User: How does this nanobody sit on its target, a bacterial NUDIX hydrolase?

Target: MHAQPKLTVDAVVFDGEDRLLLIKRKSAPFKGYYALPGGFVEVGETVEQAACRELMEETGVTAKKPQLVGIYSAPGRDPRGHVVSIAFLMELTKATAKAGDDAAAAEFVTDWRSKQLAFDHNKIVSDAVALRRERRK

Starting nanobody: QVQLQESGGGLVQAGGSLRLSCAASGSTSNIFEMGWYRQAPGKLRELVAAIDSLDYTQYADSVKGRFTISRDNAKNTVYLQMNSLKAEDTAVYYCNAEVLIDTKDYSYWGQGTQVTVSS

Predicted starting complex, target first:
């Protein structure tokens, strides 16, 4: 009971062909699973800044206009402890030359609807899709 | 800061069973996953089984239905029950612990224990 919840962010980025940007986790937990780009928020940055930073660090991709998808705070969502994630839907601004290349451990995935993602990321993606549909109305 | 002590390896005939144990000591409060990897000569080290702090398990396809990972939190110990052993299971088995300190992950490994399955 002496630890504080930790804060992470996750980024949902689609390209113009309805492909979802995903990484393949190299480490526990969920080693080998597809996951959304993301990571821990650092002291001194906003959650939007953290989402952009983690996106660039993990994928080389830049995106803009982070829109809040939701706050994912179930205590058991992360086996590493009590971790809250703030998820953003973001607009792709520039894909790198490596976007479809496995060299950066990141790819735009066509069949993302059929993938079992790490953590609660399938729910995050579902919520982001619903949000995207609302914006288009 | 985490030490892992493996036991239970040895020589066994095909179709037999072994039970590996791995006890963690030291700074164990931040361990979020423990498991077993194996490495046969000339092969890359591969995951065999893992169990996390939420009791989710992961198994290599080659061992599903034959191996079972379990843990005893009171003793900081994980077990690998290996049934219906095959020659292909011959390898050095390494215990692994994954630890989160602040926002950084650390991996700890045991010395390894030899499992040899004879035909």
């Amino acid at each position: 009971m002496h630890a504080q919840p930790k804060l992470t962010v996750d980024a949902v980025v689609f390209d113009g062909e309805d492909r979802l940007l995903l990484i393949k986790r190299k480490s526990a937990p969920f080693k080998g699973y597809y996951a959304l780009p993301g990571g821990f928020v650092e002291v001194g940055e906003t959650v939007e800044q953290a989402a952009c930073r983690e996106l660039m660090e993990e994928t080389g991709v830049t995106a803009k206009k982070p829109q809040l998808v939701g706050i994912y705070s179930a205590p058991g969502r992360d086996p590493r402890g009590h971790v809250v994630s703030i998820a953003f839907l973001m607009e792709l601004t520039k894909a790198t030359a490596k976007a479809g290349d496995d060299a950066a451990a990141a790819e735009f995935v066509t069949d993302w609807r059929s993938k079992q993602l790490a953590f609660d990321h399938n729910k995050i993606v579902s919520d982001a899709v619903a949000l995207r549909r609302e914006r288009r109305k | 800061q985490v030490q892992l002590q493996e036991s239970g390896g040895g020589l066994v005939q095909a179709g037999g069973s072994l039970r590996l144990s791995c006890a963690a000591s030291g700074s164990t409060s931040n361990i979020f996953e423990m498991g077993w990897y194996r490495q046969a000569p000339g092969k890359l080290r591969e995951l065999v089984a893992a169990i996390d702090s939420l009791d989710y398990t992961q198994y290599a396809d080659s061992v599903k239905g034959r191996f079972t990972i379990s843990r005893d939190n009171a003793k900081n110990t994980v077990y690998l029950q290996m049934n219906s052993l095959k020659a292909e299971d011959t390898a050095v088995y390494y215990c692994n612990a994954e630890v989160l300190i602040d926002t950084k992950d650390y991996s700890y490994w045991g010395q390894g224990t030899q499992v040899t399955v004879s035909s």

Model: The model finds no convincing placement for it. All structures and binding effects here are computed predictions, not laboratory results. Residues are numbered sequentially along each chain, rather than by an antibody scheme.

User: The first round is L100F, in the binder's CDR3. What happens?

Model: Leu100 has no contacts to go by, since the pose is unsettled. The variant ranks better and becomes the current lead. The nanobody now has a defined position, with Phe100 against the target's Phe40 and Arg80. An aromatic ring suits both another ring and arginine's flat, charged end, so it probably provides an anchor.

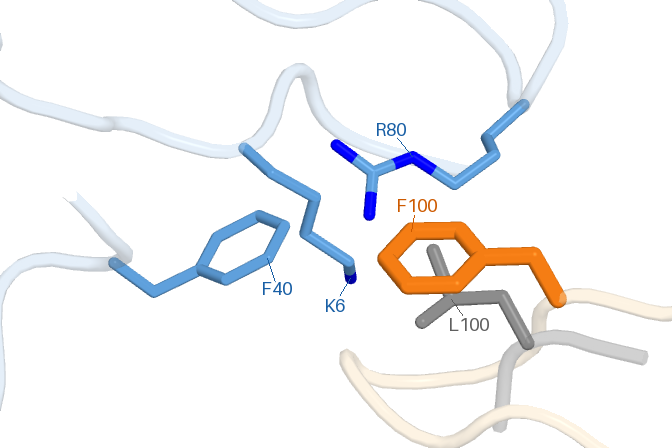
L100F beside target Lys6, Phe40 and Arg80, with the old side chain gray, the new one orange and target residues blue. Each close-up shows one of several predicted models, with close polar atoms joined by dashes; the text follows the consensus of the predictions, so the two can differ.

User: What about F100D, replacing that ring next to Phe40 and Arg80?

Model: Predicted affinity falls sharply, and the pose becomes uncertain again. Aspartate could in principle pair with arginine, but it is short and costly to bury, and likely cannot replace the ring's broad surface. Phe100 stays.

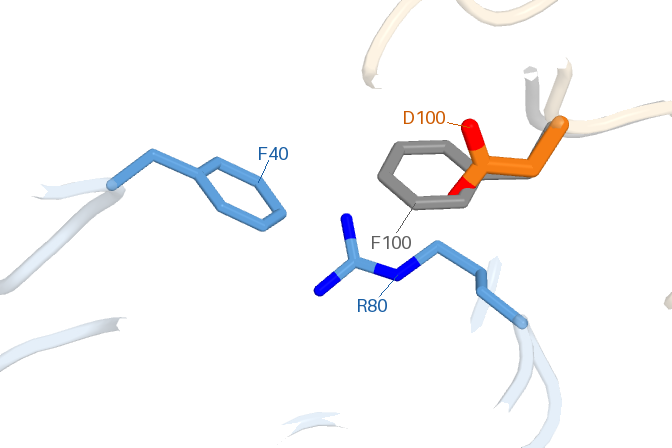
F100D overlaid on the earlier pose, with target Phe40 and Arg80.

User: How does D52W+S53Y fare in CDR2?

Model: The binder's Asp52 rests against target Pro79, and Ser53 hydrogen-bonds to that proline's backbone. The pair scores far below the current lead, with no reliable placement. Two large rings may crowd this target loop, though the round cannot separate their effects.

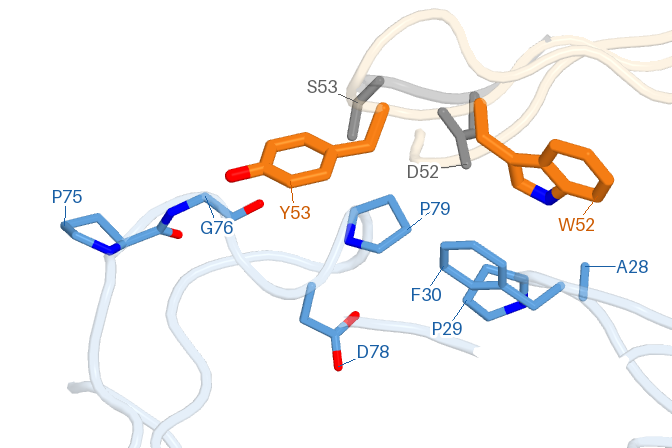
D52W+S53Y overlaid on the earlier pose, near target Pro29, Phe30, Asp78 and Pro79.

User: And Y56I, also in CDR2?

Model: Tyr56 lies against the target's Tyr33 and hydrogen-bonds to it. The swap is predicted to be neutral and is not kept. Ile56 touches target Phe30 instead, so one hydrophobic contact may make up for the other, and the hydrogen bond seems dispensable.

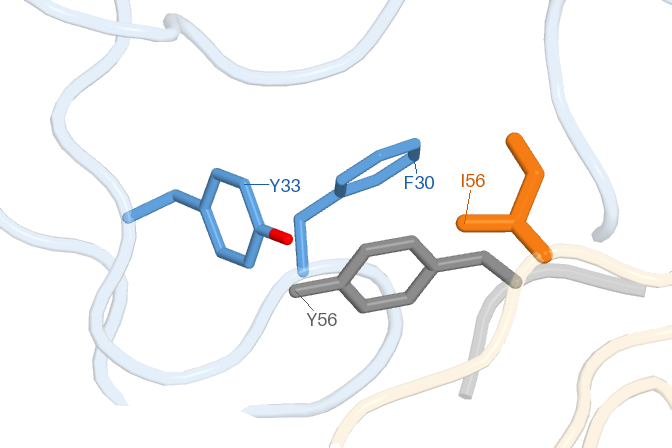
Y56I with target Phe30 and Tyr33.

User: What does T103Y do in CDR3?

Model: Thr103 sits against Lys6 and Phe40, both on target strands. The variant is a better predicted binder and takes over as the current lead. Tyr103 keeps the same partners, and the binder's Phe100 now reaches Lys6 too. The larger ring plausibly covers more of Phe40 and of lysine's hydrocarbon stem.

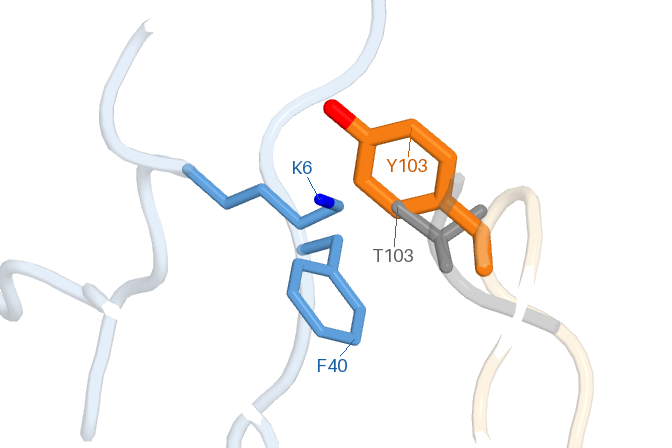
T103Y with target Lys6 and Phe40.

User: Next is F100W, where Phe100 meets target Lys6, Phe40 and Arg80.

Model: It ranks far worse, and the model can no longer place the nanobody with confidence. Being aromatic is apparently not enough. With leucine and aspartate also faring poorly, the site seems to favor phenylalanine's particular size and shape.

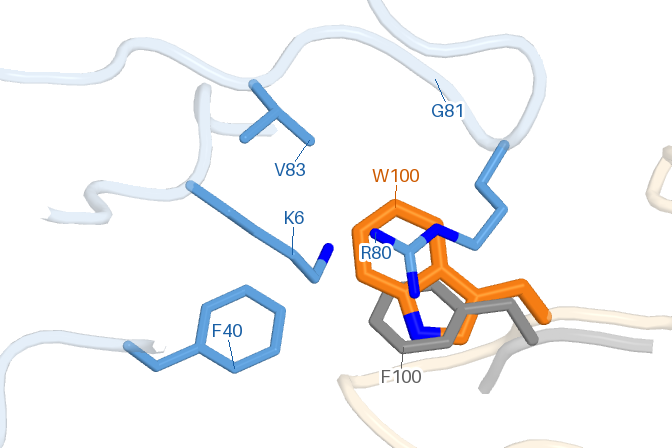
F100W with target Lys6, Phe40, Arg80, Gly81 and Val83.

User: How about F32D+S53V?

Model: The binder's Phe32, in CDR1, nestles against target Ala28, Pro29 and Arg80, while Ser53 bonds to the Pro79 backbone. The combination is predicted to be strongly deleterious, and no dependable pose remains. It puts a charge on a largely nonpolar patch and removes a hydroxyl, and either could be responsible.

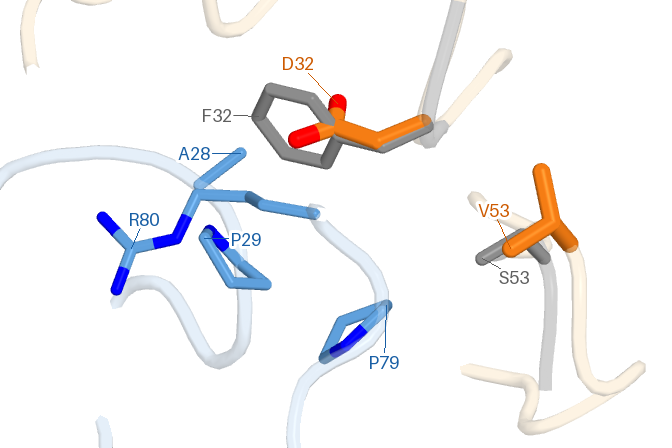
F32D+S53V overlaid on the earlier pose, with target Ala28, Pro29, Pro79 and Arg80.

User: What about D52F alone, where Asp52 touches target Pro79?

Model: This is a much poorer predicted binder, with an unresolved placement. Rings often stack well on proline, but there is probably too little room here. That would also fit the earlier variant containing Trp52.

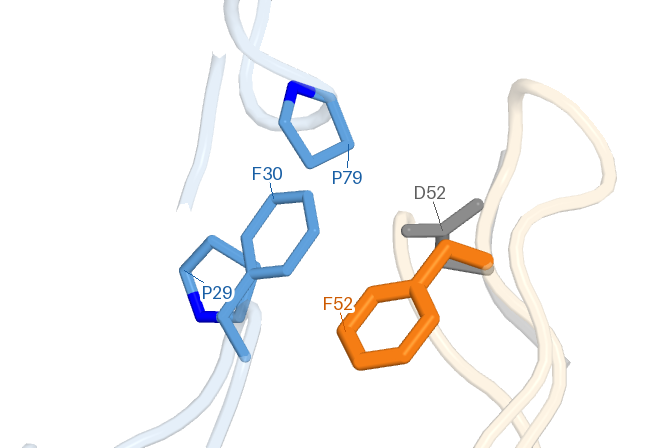
D52F with target Pro29, Phe30 and Pro79.

User: How does F32I+D105V compare?

Model: Phe32 contacts target Ala28, Pro29 and Arg80, while Asp105, in CDR3, only grazes Ser27, Ala28 and Arg80. Predicted affinity falls steeply, and the binding position is unclear. Phe32 has more contact to lose, making its replacement the likelier cause, but Val105 may contribute.

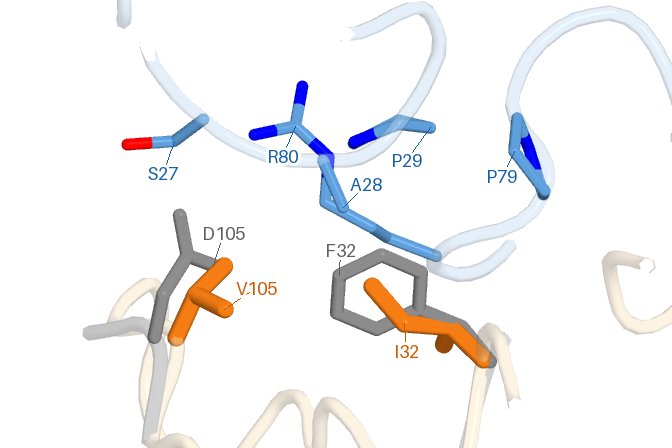
F32I+D105V overlaid on the earlier pose, with target Ser27, Ala28, Pro29 and Arg80.

User: And F32N+F100H?

Model: These binder phenylalanines share target Arg80, with Phe32 also on Ala28 and Pro29, and Phe100 on Lys6 and Phe40. The variant scores far below the current lead and has no settled pose. Smaller, more polar side chains presumably cover these surfaces poorly, though neither swap can be blamed individually.

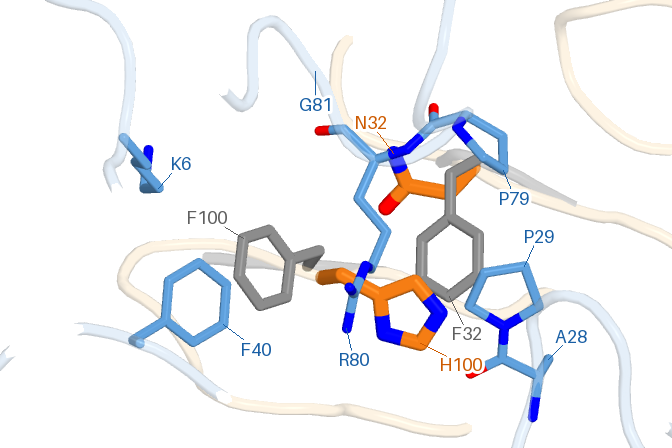
F32N+F100H overlaid on the earlier pose, with target Lys6, Pro29, Phe40 and Arg80.

User: What does F32L do by itself, at that same Ala28, Pro29 and Arg80 patch?

Model: It is predicted to be highly deleterious, leaving the placement in doubt. This isolates position 32. Leucine is still hydrophobic, so the patch seems to need something more specific, probably a flat ring to lie against proline and arginine.

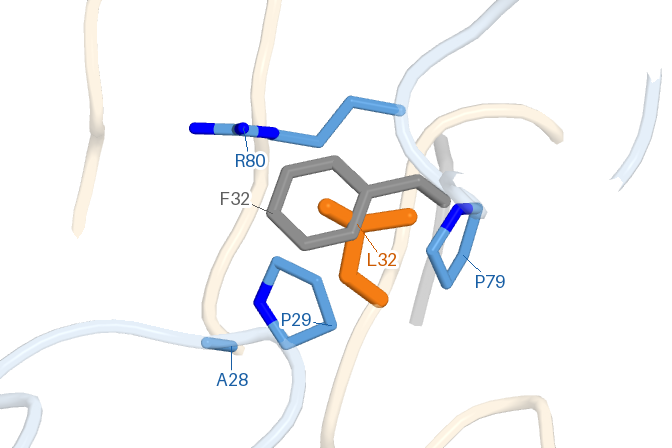
F32L with target Ala28, Pro29, Pro79 and Arg80.

User: Then F32Y+Q58D?

Model: Phe32 has those same partners. Gln58, in CDR2, hydrogen-bonds to the backbone of target Lys31 and leans on Tyr33. The pair ranks much worse, without a trustworthy pose. Tyrosine's hydroxyl may not fit, or the shorter aspartate, which cannot normally donate a hydrogen bond, may lose the backbone link. Both remain possible.

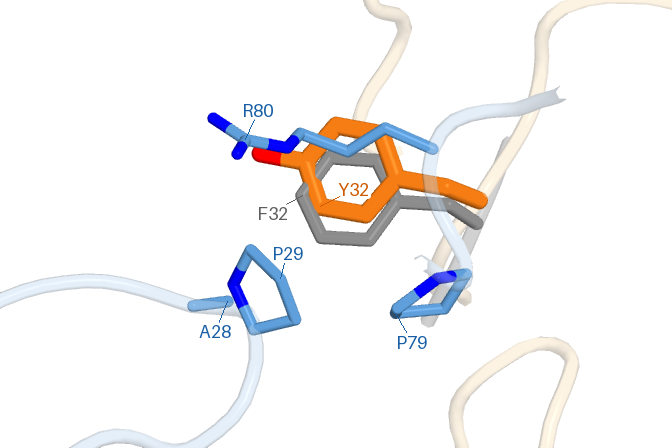
F32Y with target Ala28, Pro29, Pro79 and Arg80.

User: What happens with Y56F+D105N?

Model: In the current lead, Tyr56 no longer has a consistent target contact, and Asp105 just brushes Ser27, Ala28 and Arg80. Predicted affinity rises, and both swaps are carried forward. Phe56 lies against target Phe30 and Tyr33, while Asn105 hydrogen-bonds to the Ala28 backbone. The ring suits its aromatic neighbors, and an amide can donate to a backbone carbonyl, so either swap or both may help.

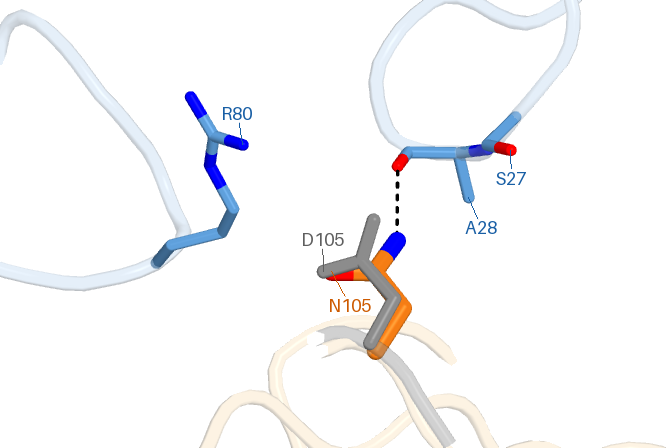
D105N with target Ser27, Ala28 and Arg80.

User: How does F56V+Y103H do?

Model: Phe56 touches target Phe30 and Tyr33, and Tyr103 covers Lys6 and Phe40. The variant is a far poorer predicted binder. Val56 hardly reaches Phe30, although His103 keeps tyrosine's partners. The binder's Leu54 also loses target Asp78, and Gln58 comes away from Tyr33. Smaller side chains may loosen the whole interface, but their separate effects are unknown.

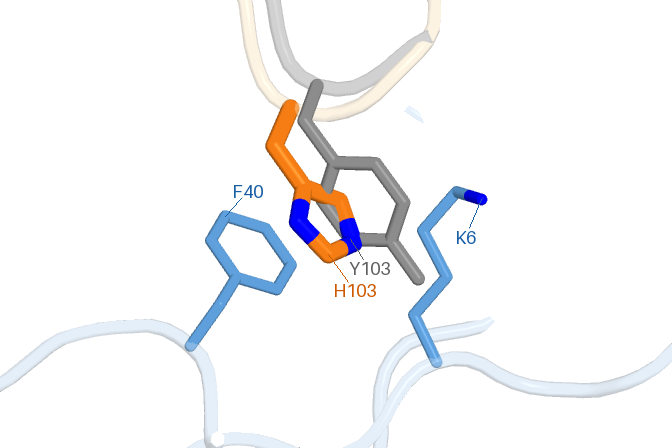
Y103H with target Lys6 and Phe40.

User: What about D52T+L54R in CDR2?

Model: Asp52 touches target Pro79, and Leu54 lies along Gly76, Asp78 and Pro79. The pair scores above the current lead and replaces it. Thr52 stays on Pro79, while Arg54 keeps Gly76 and Pro79 and hydrogen-bonds to the Pro75 backbone. Threonine is compact enough for a seemingly tight spot, and arginine offers a long stem with donors at its tip. The gain cannot be assigned to either alone.

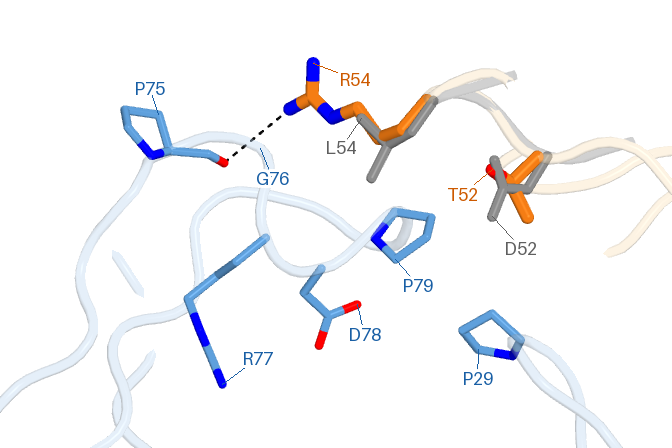
D52T+L54R with target Pro75, Gly76, Asp78 and Pro79.

User: And S53Q, where Ser53 bonds to the backbone of target Pro79?

Model: It ranks about the same, so serine stays. Gln53 preserves that bond, and the binder's Tyr37 gains one to target Lys31, with no evident net benefit. Hydrogen bonding may matter more here than side-chain length.

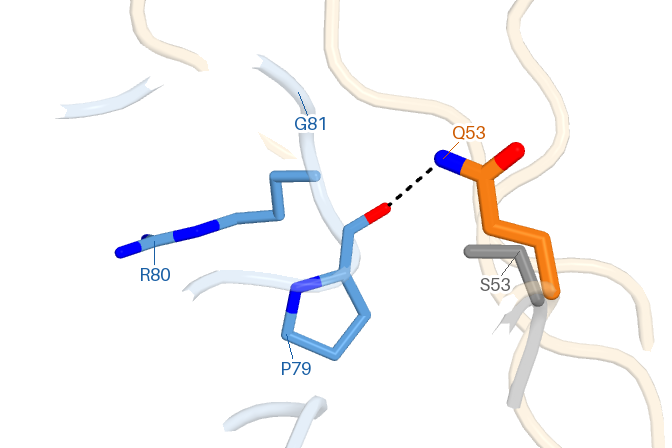
S53Q with target Pro79, Arg80 and Gly81.

User: Which design is best overall?

Model: The one carrying D52T+L54R+Y56F+L100F+T103Y+D105N. It ranks far better than the start and has a confidently predicted interface, though whether it really binds is unknown.

Final nanobody: QVQLQESGGGLVQAGGSLRLSCAASGSTSNIFEMGWYRQAPGKLRELVAAITSRDFTQYADSVKGRFTISRDNAKNTVYLQMNSLKAEDTAVYYCNAEVFIDYKNYSYWGQGTQVTVSS

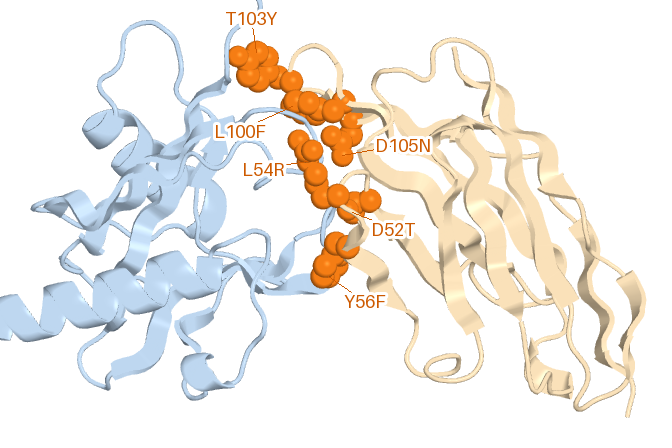
The final complex, with the target pale blue, the binder pale orange and side chains that differ from the start as orange spheres.

User: What does this target want from a binder?

Model: The predictions favor aromatic anchors surrounded by hydrogen bonds to the target's backbone. The binder's Phe100 lies on Lys6, Phe40 and Arg80, with Tyr103 also covering Lys6 and Phe40. Phe32 spans two target loops, touching Ala28, Pro29, Pro79 and Arg80. Position 56 suits a sizable hydrophobic side chain, with phenylalanine resting on target Phe30 in the final model.

Around these, the predictions favor a compact residue such as Thr52 against target Pro79, and polar side chains that reach the backbone: Ser53 to Pro79, Arg54 to Pro75, Gln58 to Lys31 and Asn105 to Ala28. Gln58 also touches target Tyr33, and the binder's Glu98 meets Ala28. The support for Thr52, Arg54, Phe56 and Asn105 comes from paired swaps, so their individual value is less certain.

The predictions argue against replacing Phe32 or Phe100, even with leucine or, at 100, tryptophan. They also disfavor a bulky ring at 52 and shrinking 56 and 103 together.